Mutations in a nanobody against a bacterial EthD domain-containing protein

The starting design was a 116-residue nanobody (VHH) modelled against a bacterial EthD domain-containing protein. All structures and changes in binding described here were computed, and none was measured.

Target: MFTIRATYIPKDDMYFDKEYYVTHHLPLAKKLLSGHVNYIKLYAEFGTRVMMSENEFRSPGVFVLLVNSKTDVDDFNAFRTSDDVKPLRDDIKNYTNCVPEWTVAEVVM

Starting design: EVQLQASGGGLVQAGGSLRLSCAASRSIFEFSSQGWYRQAPGKQRELVASISALGKTKYPDSVKGRFAISRDNAENTVYLQMNSLKPEDTAVYYCNTPLGKDRIFWGQGTQVTVSS

Here is the predicted structure of the unmutated complex.
Amino acid sequence: MFTIRATYIPKDDMYFDKEYYVTHHLPLAKKLLSGHVNYIKLYAEFGTRVMMSENEFRSPGVFVLLVNSKTDVDDFNAFRTSDDVKPLRDDIKNYTNCVPEWTVAEVVM
Amino acid sequence: EVQLQASGGGLVQAGGSLRLSCAASRSIFEFSSQGWYRQAPGKQRELVASISALGKTKYPDSVKGRFAISRDNAENTVYLQMNSLKPEDTAVYYCNTPLGKDRIFWGQGTQVTVSS
């Protein structure tokens, strides 16, 4: 299993509209990923901070996709580089001016 | 669409104080910057205080040391404490949060009138 993460990187002049993300962007992502990528879980995390010694702020938002296999990671990368991603890319400015960092990791359970 | 409503204005004598409040129509102040602005008749709107998403504050020299911005994310409210008020501080005061593009609306402000 693998996790695919988009971690939005904070900056002083940032905006990140959590309510817009939850009510508009995530539903759009679920709709557009349907038929392109098989995933186990899709969720978001907000307000990521260091737990110890209070609380260096790390990110206003993180998108997470849990997938079964490397093939599913490749399918997601193909979607991201296709014209089909355009509605998601065009919607980013409606909730943030932050740039996401994309990462993948193997999950062992 | 987001609407921002400033309140707490009024008539005050020079040297007095007022505390303004800004409420949003929905939760938007977390993870964003906010600013207080004022506009006197026939003048352009000017920034008088800002607080960044990370908590850094900035003030123009005309109000520095007299005005203080603060934010309460749990209450979804931004405040402007105005001390040592002068007649030249007379204006309509607005709050704003930049969410990019045309997603933010100035809405109604609150009138501050400082008499000599």

Numbering is sequential along each chain, with no antibody scheme. The nanobody sat mainly on the target loop from P10 to D17. In CDR1, F31 rested against target F16, F46, G47, F57 and P60, F31 and S32 hydrogen-bonded to the target F16 backbone, and R26 formed salt bridges with target D17 and E19. CDR2 covered target D12, M14 and F57, while CDR3 reached target Y15, D17 and N94. Each candidate was made from the best design so far, the baseline, and compared with it.

1. F31I, K56H and L99I altered all three CDRs. F31 had occupied the hydrophobic patch around target F57, K56 had grazed target D12, and L99 had leaned on target Y15. The result was a large predicted loss of affinity. No reliable pose emerged, so losing the aromatic ring was only a plausible cause.

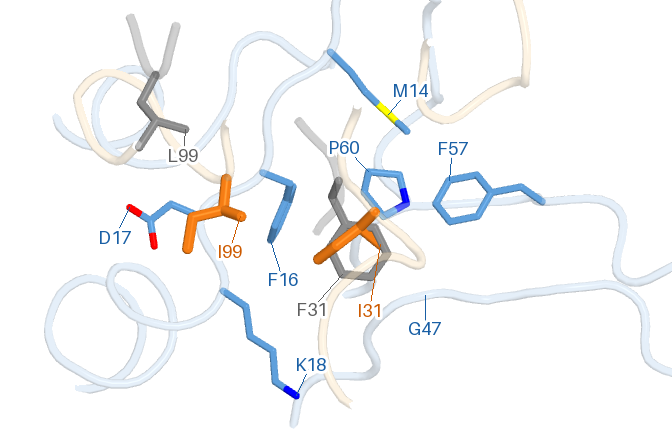
F31I and L99I near target F16, D17 and F57, with old side chains gray, new ones orange and target residues blue. Here and below, any dashes link polar atoms that lie close in one sampled model; the description keeps to bonds found in a majority of the models.

2. S32L and S33F enlarged neighboring serines. S32 had contacted target Y15 and the F16 backbone, while S33 had brushed target M14. The pair was predicted to be highly unfavorable for binding. The complex could not be modelled with confidence; bulk so near the target backbone may have been hard to accommodate.

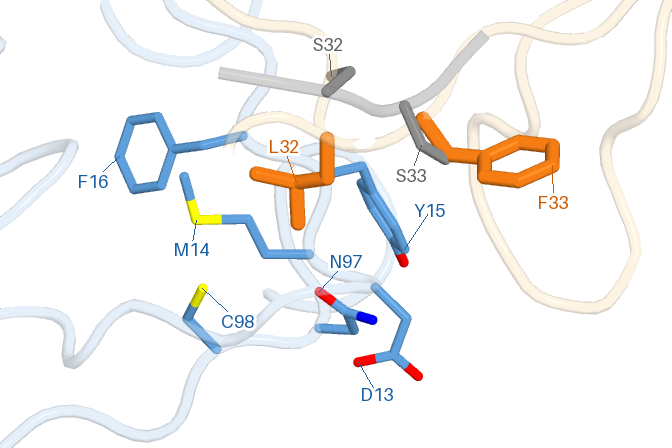
S32L and S33F, laid onto the earlier pose, beside target M14, Y15 and F16.

3. S27Y and S33L replaced serines that lightly touched target E19 and M14, respectively. They left the nanobody an about equally good binder in the model, and were not kept. Y27 remained peripheral, and L33 made a backbone hydrogen bond with target M14. Both positions apparently had room for larger residues.

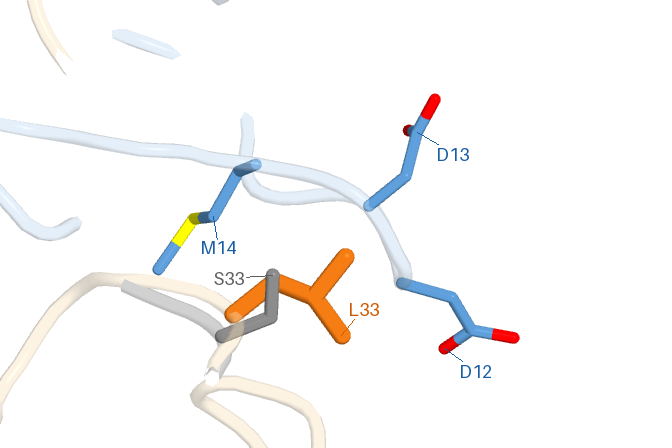
S33L beside target D12, D13 and M14.

4. A53V and L54G shifted bulk within CDR2, where A53 had met target M14 and L54 had met target D12 and F57. The calculations indicated a roughly neutral effect on complex formation, and the baseline stood. G54 made no lasting contact, but V53 reached target M14 and F57, perhaps compensating for the missing leucine.

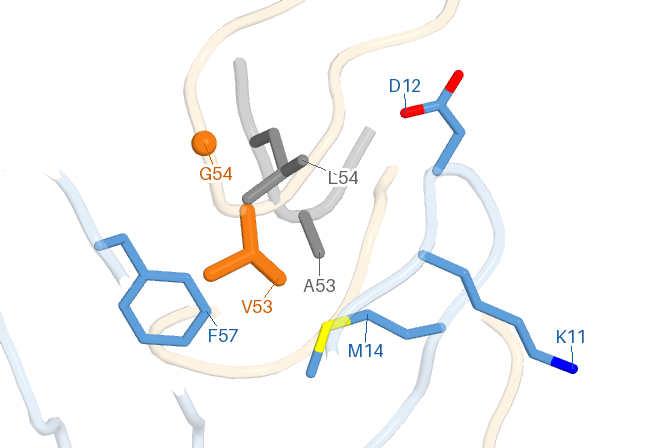
A53V and L54G near target D12, M14 and F57.

5. F31V and G100F removed the ring from the target's hydrophobic patch and added one where G100 had skimmed target Y15. This candidate was predicted to underperform the baseline by a wide margin, and its placement was uncertain. Valine may have been too short for the patch, or phenylalanine too large for the CDR3 turn.

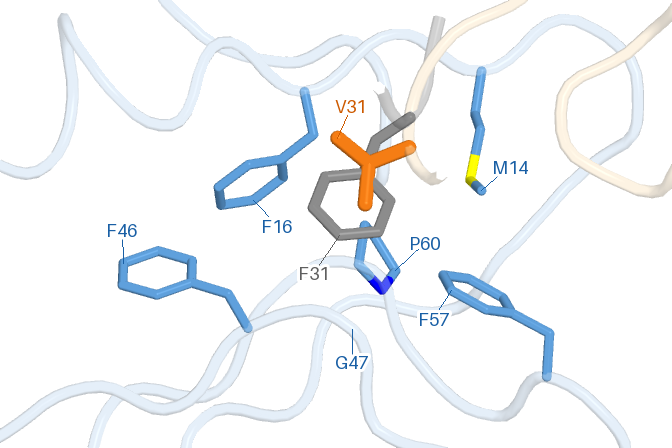
F31V among target F16, F46, G47, F57 and P60.

6. R26W, S52D and R103T came together. Both arginines had formed salt bridges with target D17, R26 also with E19, and S52 had lain near target D12. The nanobody was expected to bind far less tightly. No dependable pose was found, but removing positive charges and adding a negative one probably suited this acidic surface poorly.

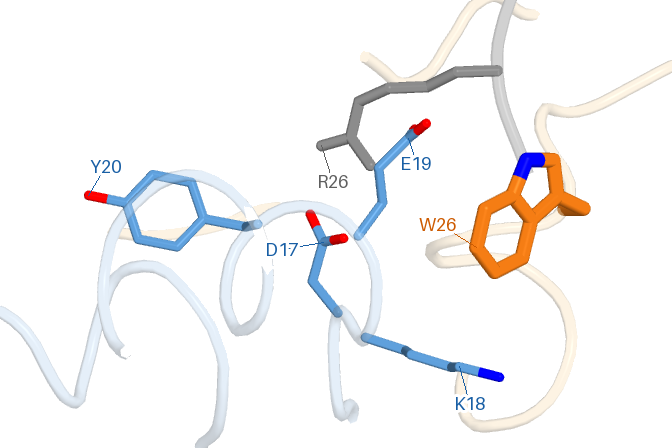
R26W, laid onto the earlier pose, near target D17, K18 and E19.

7. I28V and A53G each trimmed a methyl group. I28 had grazed target D17, and A53 had rested on target M14. Predicted affinity rose, and this candidate became the baseline. Both new residues had little contact with the target, while L54 gained target K11 and F31 lost target F46. Glycine may have let CDR2 settle differently, but the contacts did not explain the gain.

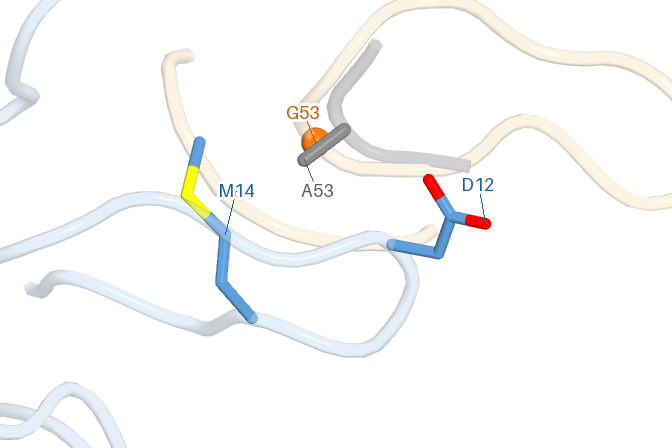
A53G beside target D12 and M14.

8. S33K, L99H and K101Y changed residues with little involvement. S33 had brushed target D12 to M14, L99 had brushed target Y15, D17 and K93, and K101 had no persistent partner. The set was unfavorable for predicted binding. K33 bonded to the target M14 backbone, H99 hydrogen-bonded to target D17, and Y101 met target K93. However, R26 lost its salt bridge with target E19 and L54 left target D12, which may have outweighed the additions.

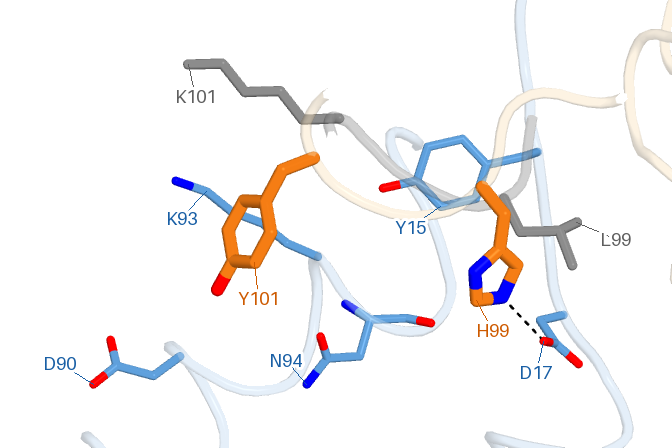
L99H and K101Y near target Y15, D17 and K93.

9. L54F, L99H and D102G were combined. L54 had covered target K11, D12, M14 and F57, L99 had made only glancing contacts, and D102 had made no steady ones. They left the nanobody a stronger predicted binder, and all were carried forward. F54 extended to target P10, H99 hydrogen-bonded to target D17, and the G102 backbone bonded to target Y15. S33 also gained a backbone bond with target M14. A broader ring and one less acid near an acidic loop could both have helped, though neither was isolated.

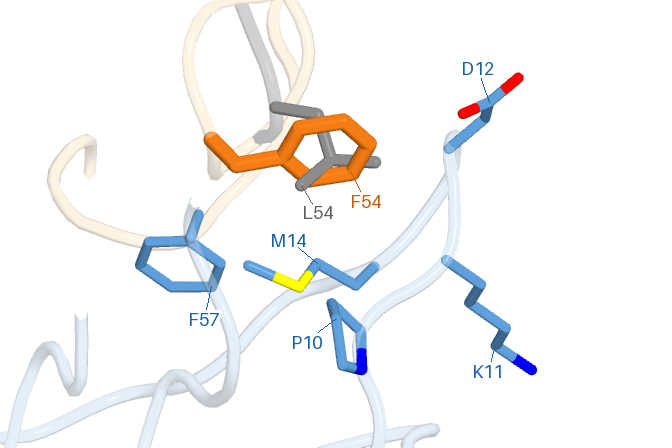
L54F against target P10, K11, D12, M14 and F57.

10. R26S and S32I replaced the arginine paired with target D17 and E19 and the serine bonded to the target F16 backbone. The calculations indicated that they strongly disfavored complex formation. S26 lost the salt bridges, and I32 still touched target Y15 but had no hydroxyl to bond with. New contacts with target M14 and D12 apparently could not replace these polar links.

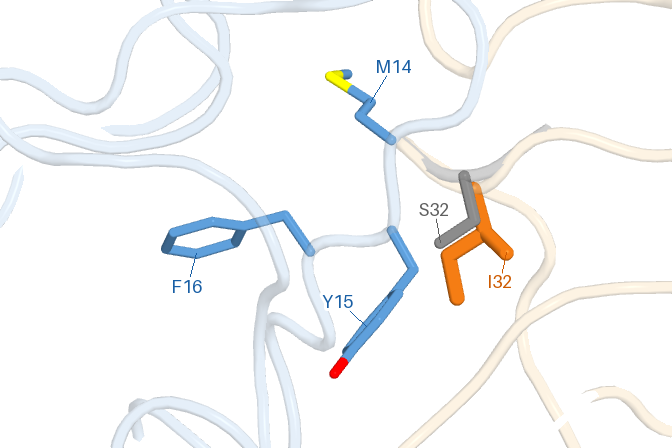
S32I beside target M14, Y15 and F16.

11. S27N and S33K changed CDR1. S27 had skimmed target D17 and E19, while S33 had touched target D13 and shared a backbone hydrogen bond with target M14. The candidate was predicted to outbind the baseline and replaced it. N27 stayed peripheral and K33 kept the backbone bond, so no new contact at either position accounted for the gain. Positive charge near target D12 and D13 may have contributed, although S33K had also been part of unfavorable candidate 8.

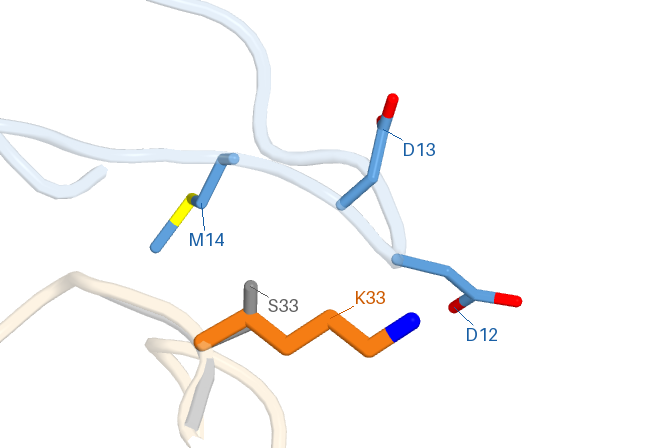
S33K near target D12, D13 and M14.

12. G53A, H99A and K101P followed. G53 had grazed target M14, H99 had bonded to target D17, and K101 had by now formed a backbone hydrogen bond with target K93. Binding was expected to be much weaker. A53 rested on target M14 and P101 on target N94, but both hydrogen bonds vanished, as did that from G102 to target Y15. Proline lacks a backbone NH and restricts the chain, so it may have reshaped CDR3.

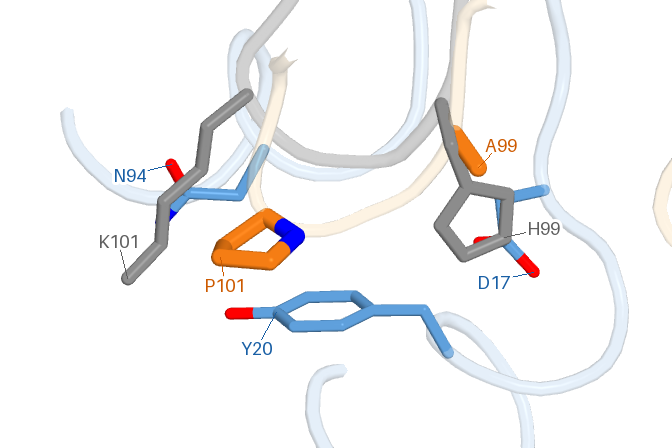
K101P and H99A near target D17, Y20 and N94, with the old binder laid onto the new pose.

13. S52Q and F54L altered CDR2, where S52 had brushed target D12 and F54 had covered target K11, D12, M14 and F57. Predicted affinity fell. Q52 hydrogen-bonded to target D13, and K33 formed a salt bridge with it, but L54 no longer reached target K11 or D12. The added polar contacts seemingly did not make up for the ring.

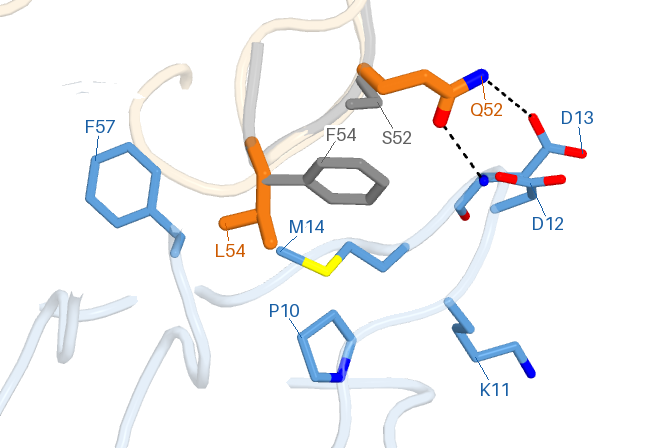
F54L and S52Q near target K11, D12, D13, M14 and F57.

14. F31M and S32N replaced the residues hydrogen-bonded to the target F16 backbone. The pair was highly unfavorable for predicted binding. N32 preserved the serine's contacts, whereas M31 lost the backbone bond and target F46 and G47. R26 also parted from target D17, and K101 from target K93. A flexible methionine perhaps positioned CDR1 less well than a flat ring.

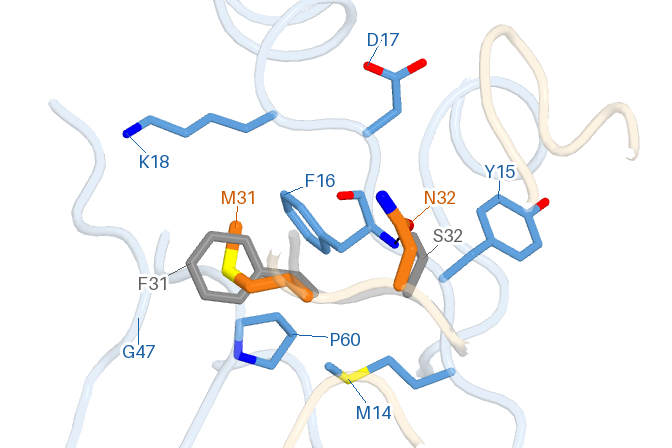
F31M and S32N near target Y15, F16, G47 and P60.

15. F54D and K56Y replaced the ring lying across target K11, D12, M14 and F57 and a lysine just within reach of target D12. They left the nanobody a weaker binder in the model. D54 retained only target F57, and Y56 found no stable partner. Lost nonpolar surface and a more negative charge near target D12 were likely reasons.

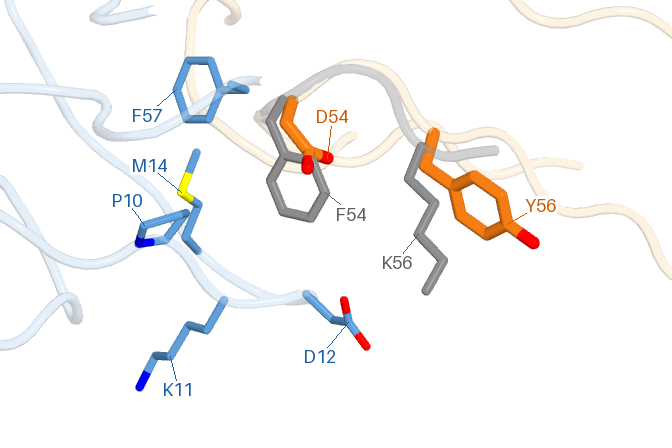
F54D and K56Y near target K11, D12, M14 and F57.

16. E30V, F31Y and F54L changed a glutamate that skimmed target F16 and K18, along with both phenylalanines bordering target F57. The calculations indicated that complex formation was strongly disfavored. V30 made no lasting contact, and Y31 added a hydrogen bond to the target G47 backbone but lost target F46. L54 touched only target P10 and F57, and CDR3 lost contacts with target Y15. As in candidate 13, the smaller residue at 54 was one suspect.

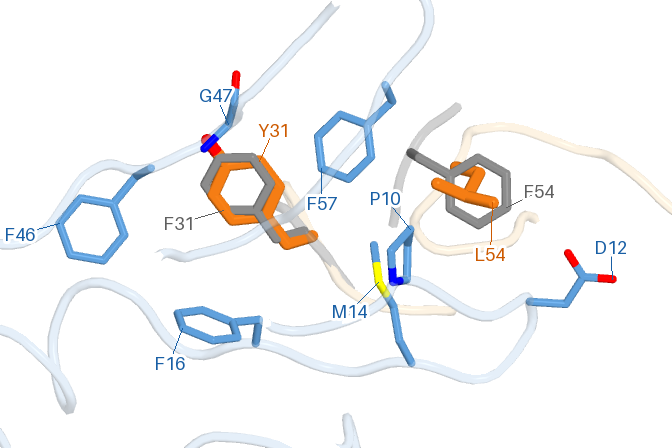
F31Y and F54L near target P10, F16, G47 and F57.

17. F31Y and P98Y placed tyrosines where F31 had filled the target's hydrophobic patch and P98 had leaned on target Y15. The candidate roughly matched the baseline in predicted binding and was not kept. Y31 retained the ring's contacts and bonded to the target G47 backbone. Y98 met target D13, while H99 lost its bond to target D17. Tyrosine thus seemed tolerable at 31, suggesting that it alone had not caused the loss in candidate 16.

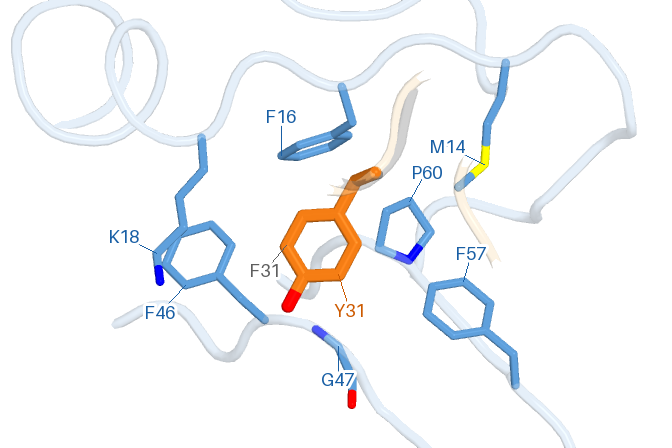
F31Y among target F16, F46, G47, F57 and P60.

18. F54L, G100L and G102Q changed the CDR2 ring and both CDR3 glycines. G100 had grazed target Y15, K93 and N94, and the G102 backbone had bonded to target Y15. The nanobody was expected to bind far less tightly. L54 kept only target M14 and F57, neither L100 nor Q102 held a contact, and CDR3 lost its hydrogen bonds to target Y15, D17 and K93. The glycines may have allowed a turn that larger residues resisted.

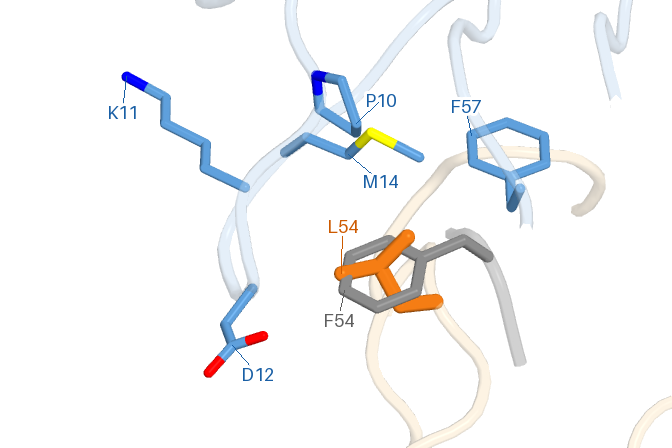
F54L near target P10, K11, D12, M14 and F57.

19. S32G and F54R removed the hydroxyl bonded to target F16 and the ring spanning target K11, D12, M14 and F57. Predicted affinity dropped sharply. G32 only skimmed target M14 and Y15, R54 touched only target P10, and P98 and G102 lost target Y15. Arginine formed no salt bridge with target D12, suggesting that charge could not substitute for nonpolar coverage here.

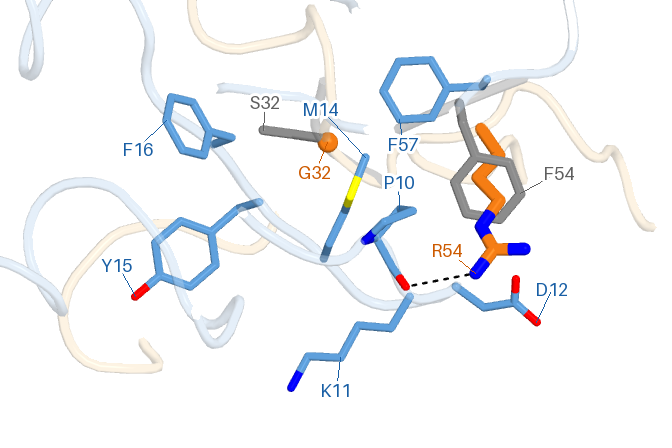
F54R and S32G near target P10, M14, Y15, F16 and F57.

The best design overall was candidate 11, carrying S27N, I28V, S33K, A53G, L54F, L99H and D102G. It was predicted to bind far better than the starting design, with a confidently modelled interface that also included a salt bridge from K58 to target D12.

Final design: EVQLQASGGGLVQAGGSLRLSCAASRNVFEFSKQGWYRQAPGKQRELVASISGFGKTKYPDSVKGRFAISRDNAENTVYLQMNSLKPEDTAVYYCNTPHGKGRIFWGQGTQVTVSS

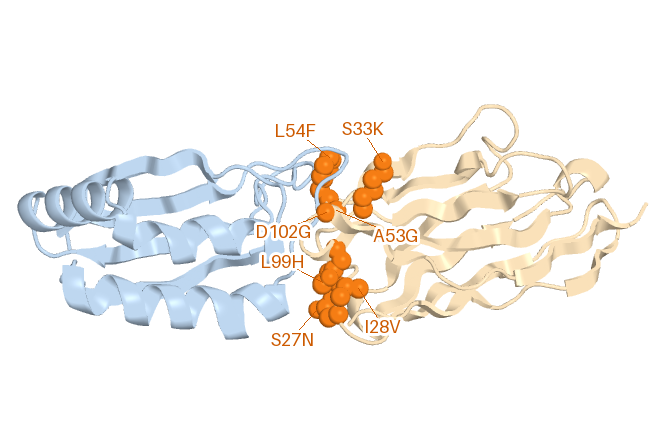
The final complex, with the target pale blue, the binder pale orange and side chains that differ from the start as orange spheres.

Mutations always came in groups, so preferences at single positions remain inferences. The predictions favored two aromatic anchors on the binder: phenylalanine, or possibly tyrosine, at 31 against target F46, G47, F57 and P60, and phenylalanine at 54 across target K11, D12, M14 and F57. Between them, binder residues 31 to 33 hydrogen-bonded to the target backbone at F16 and M14. Serine was preferred at 32, where every replacement accompanied a large predicted loss, while 33 accepted leucine or lysine.

Around this core, the predictions favored partners for the target's acids: R26 for target D17 and E19, H99 for target D17, and K58 for target D12. They also favored glycine at binder positions 53, 100 and 102, and a K101 backbone free to bond with target K93. They argued against aliphatic residues at 31, giving up the ring at 54, added negative charge in CDR2, and proline or extra bulk at the CDR3 tip.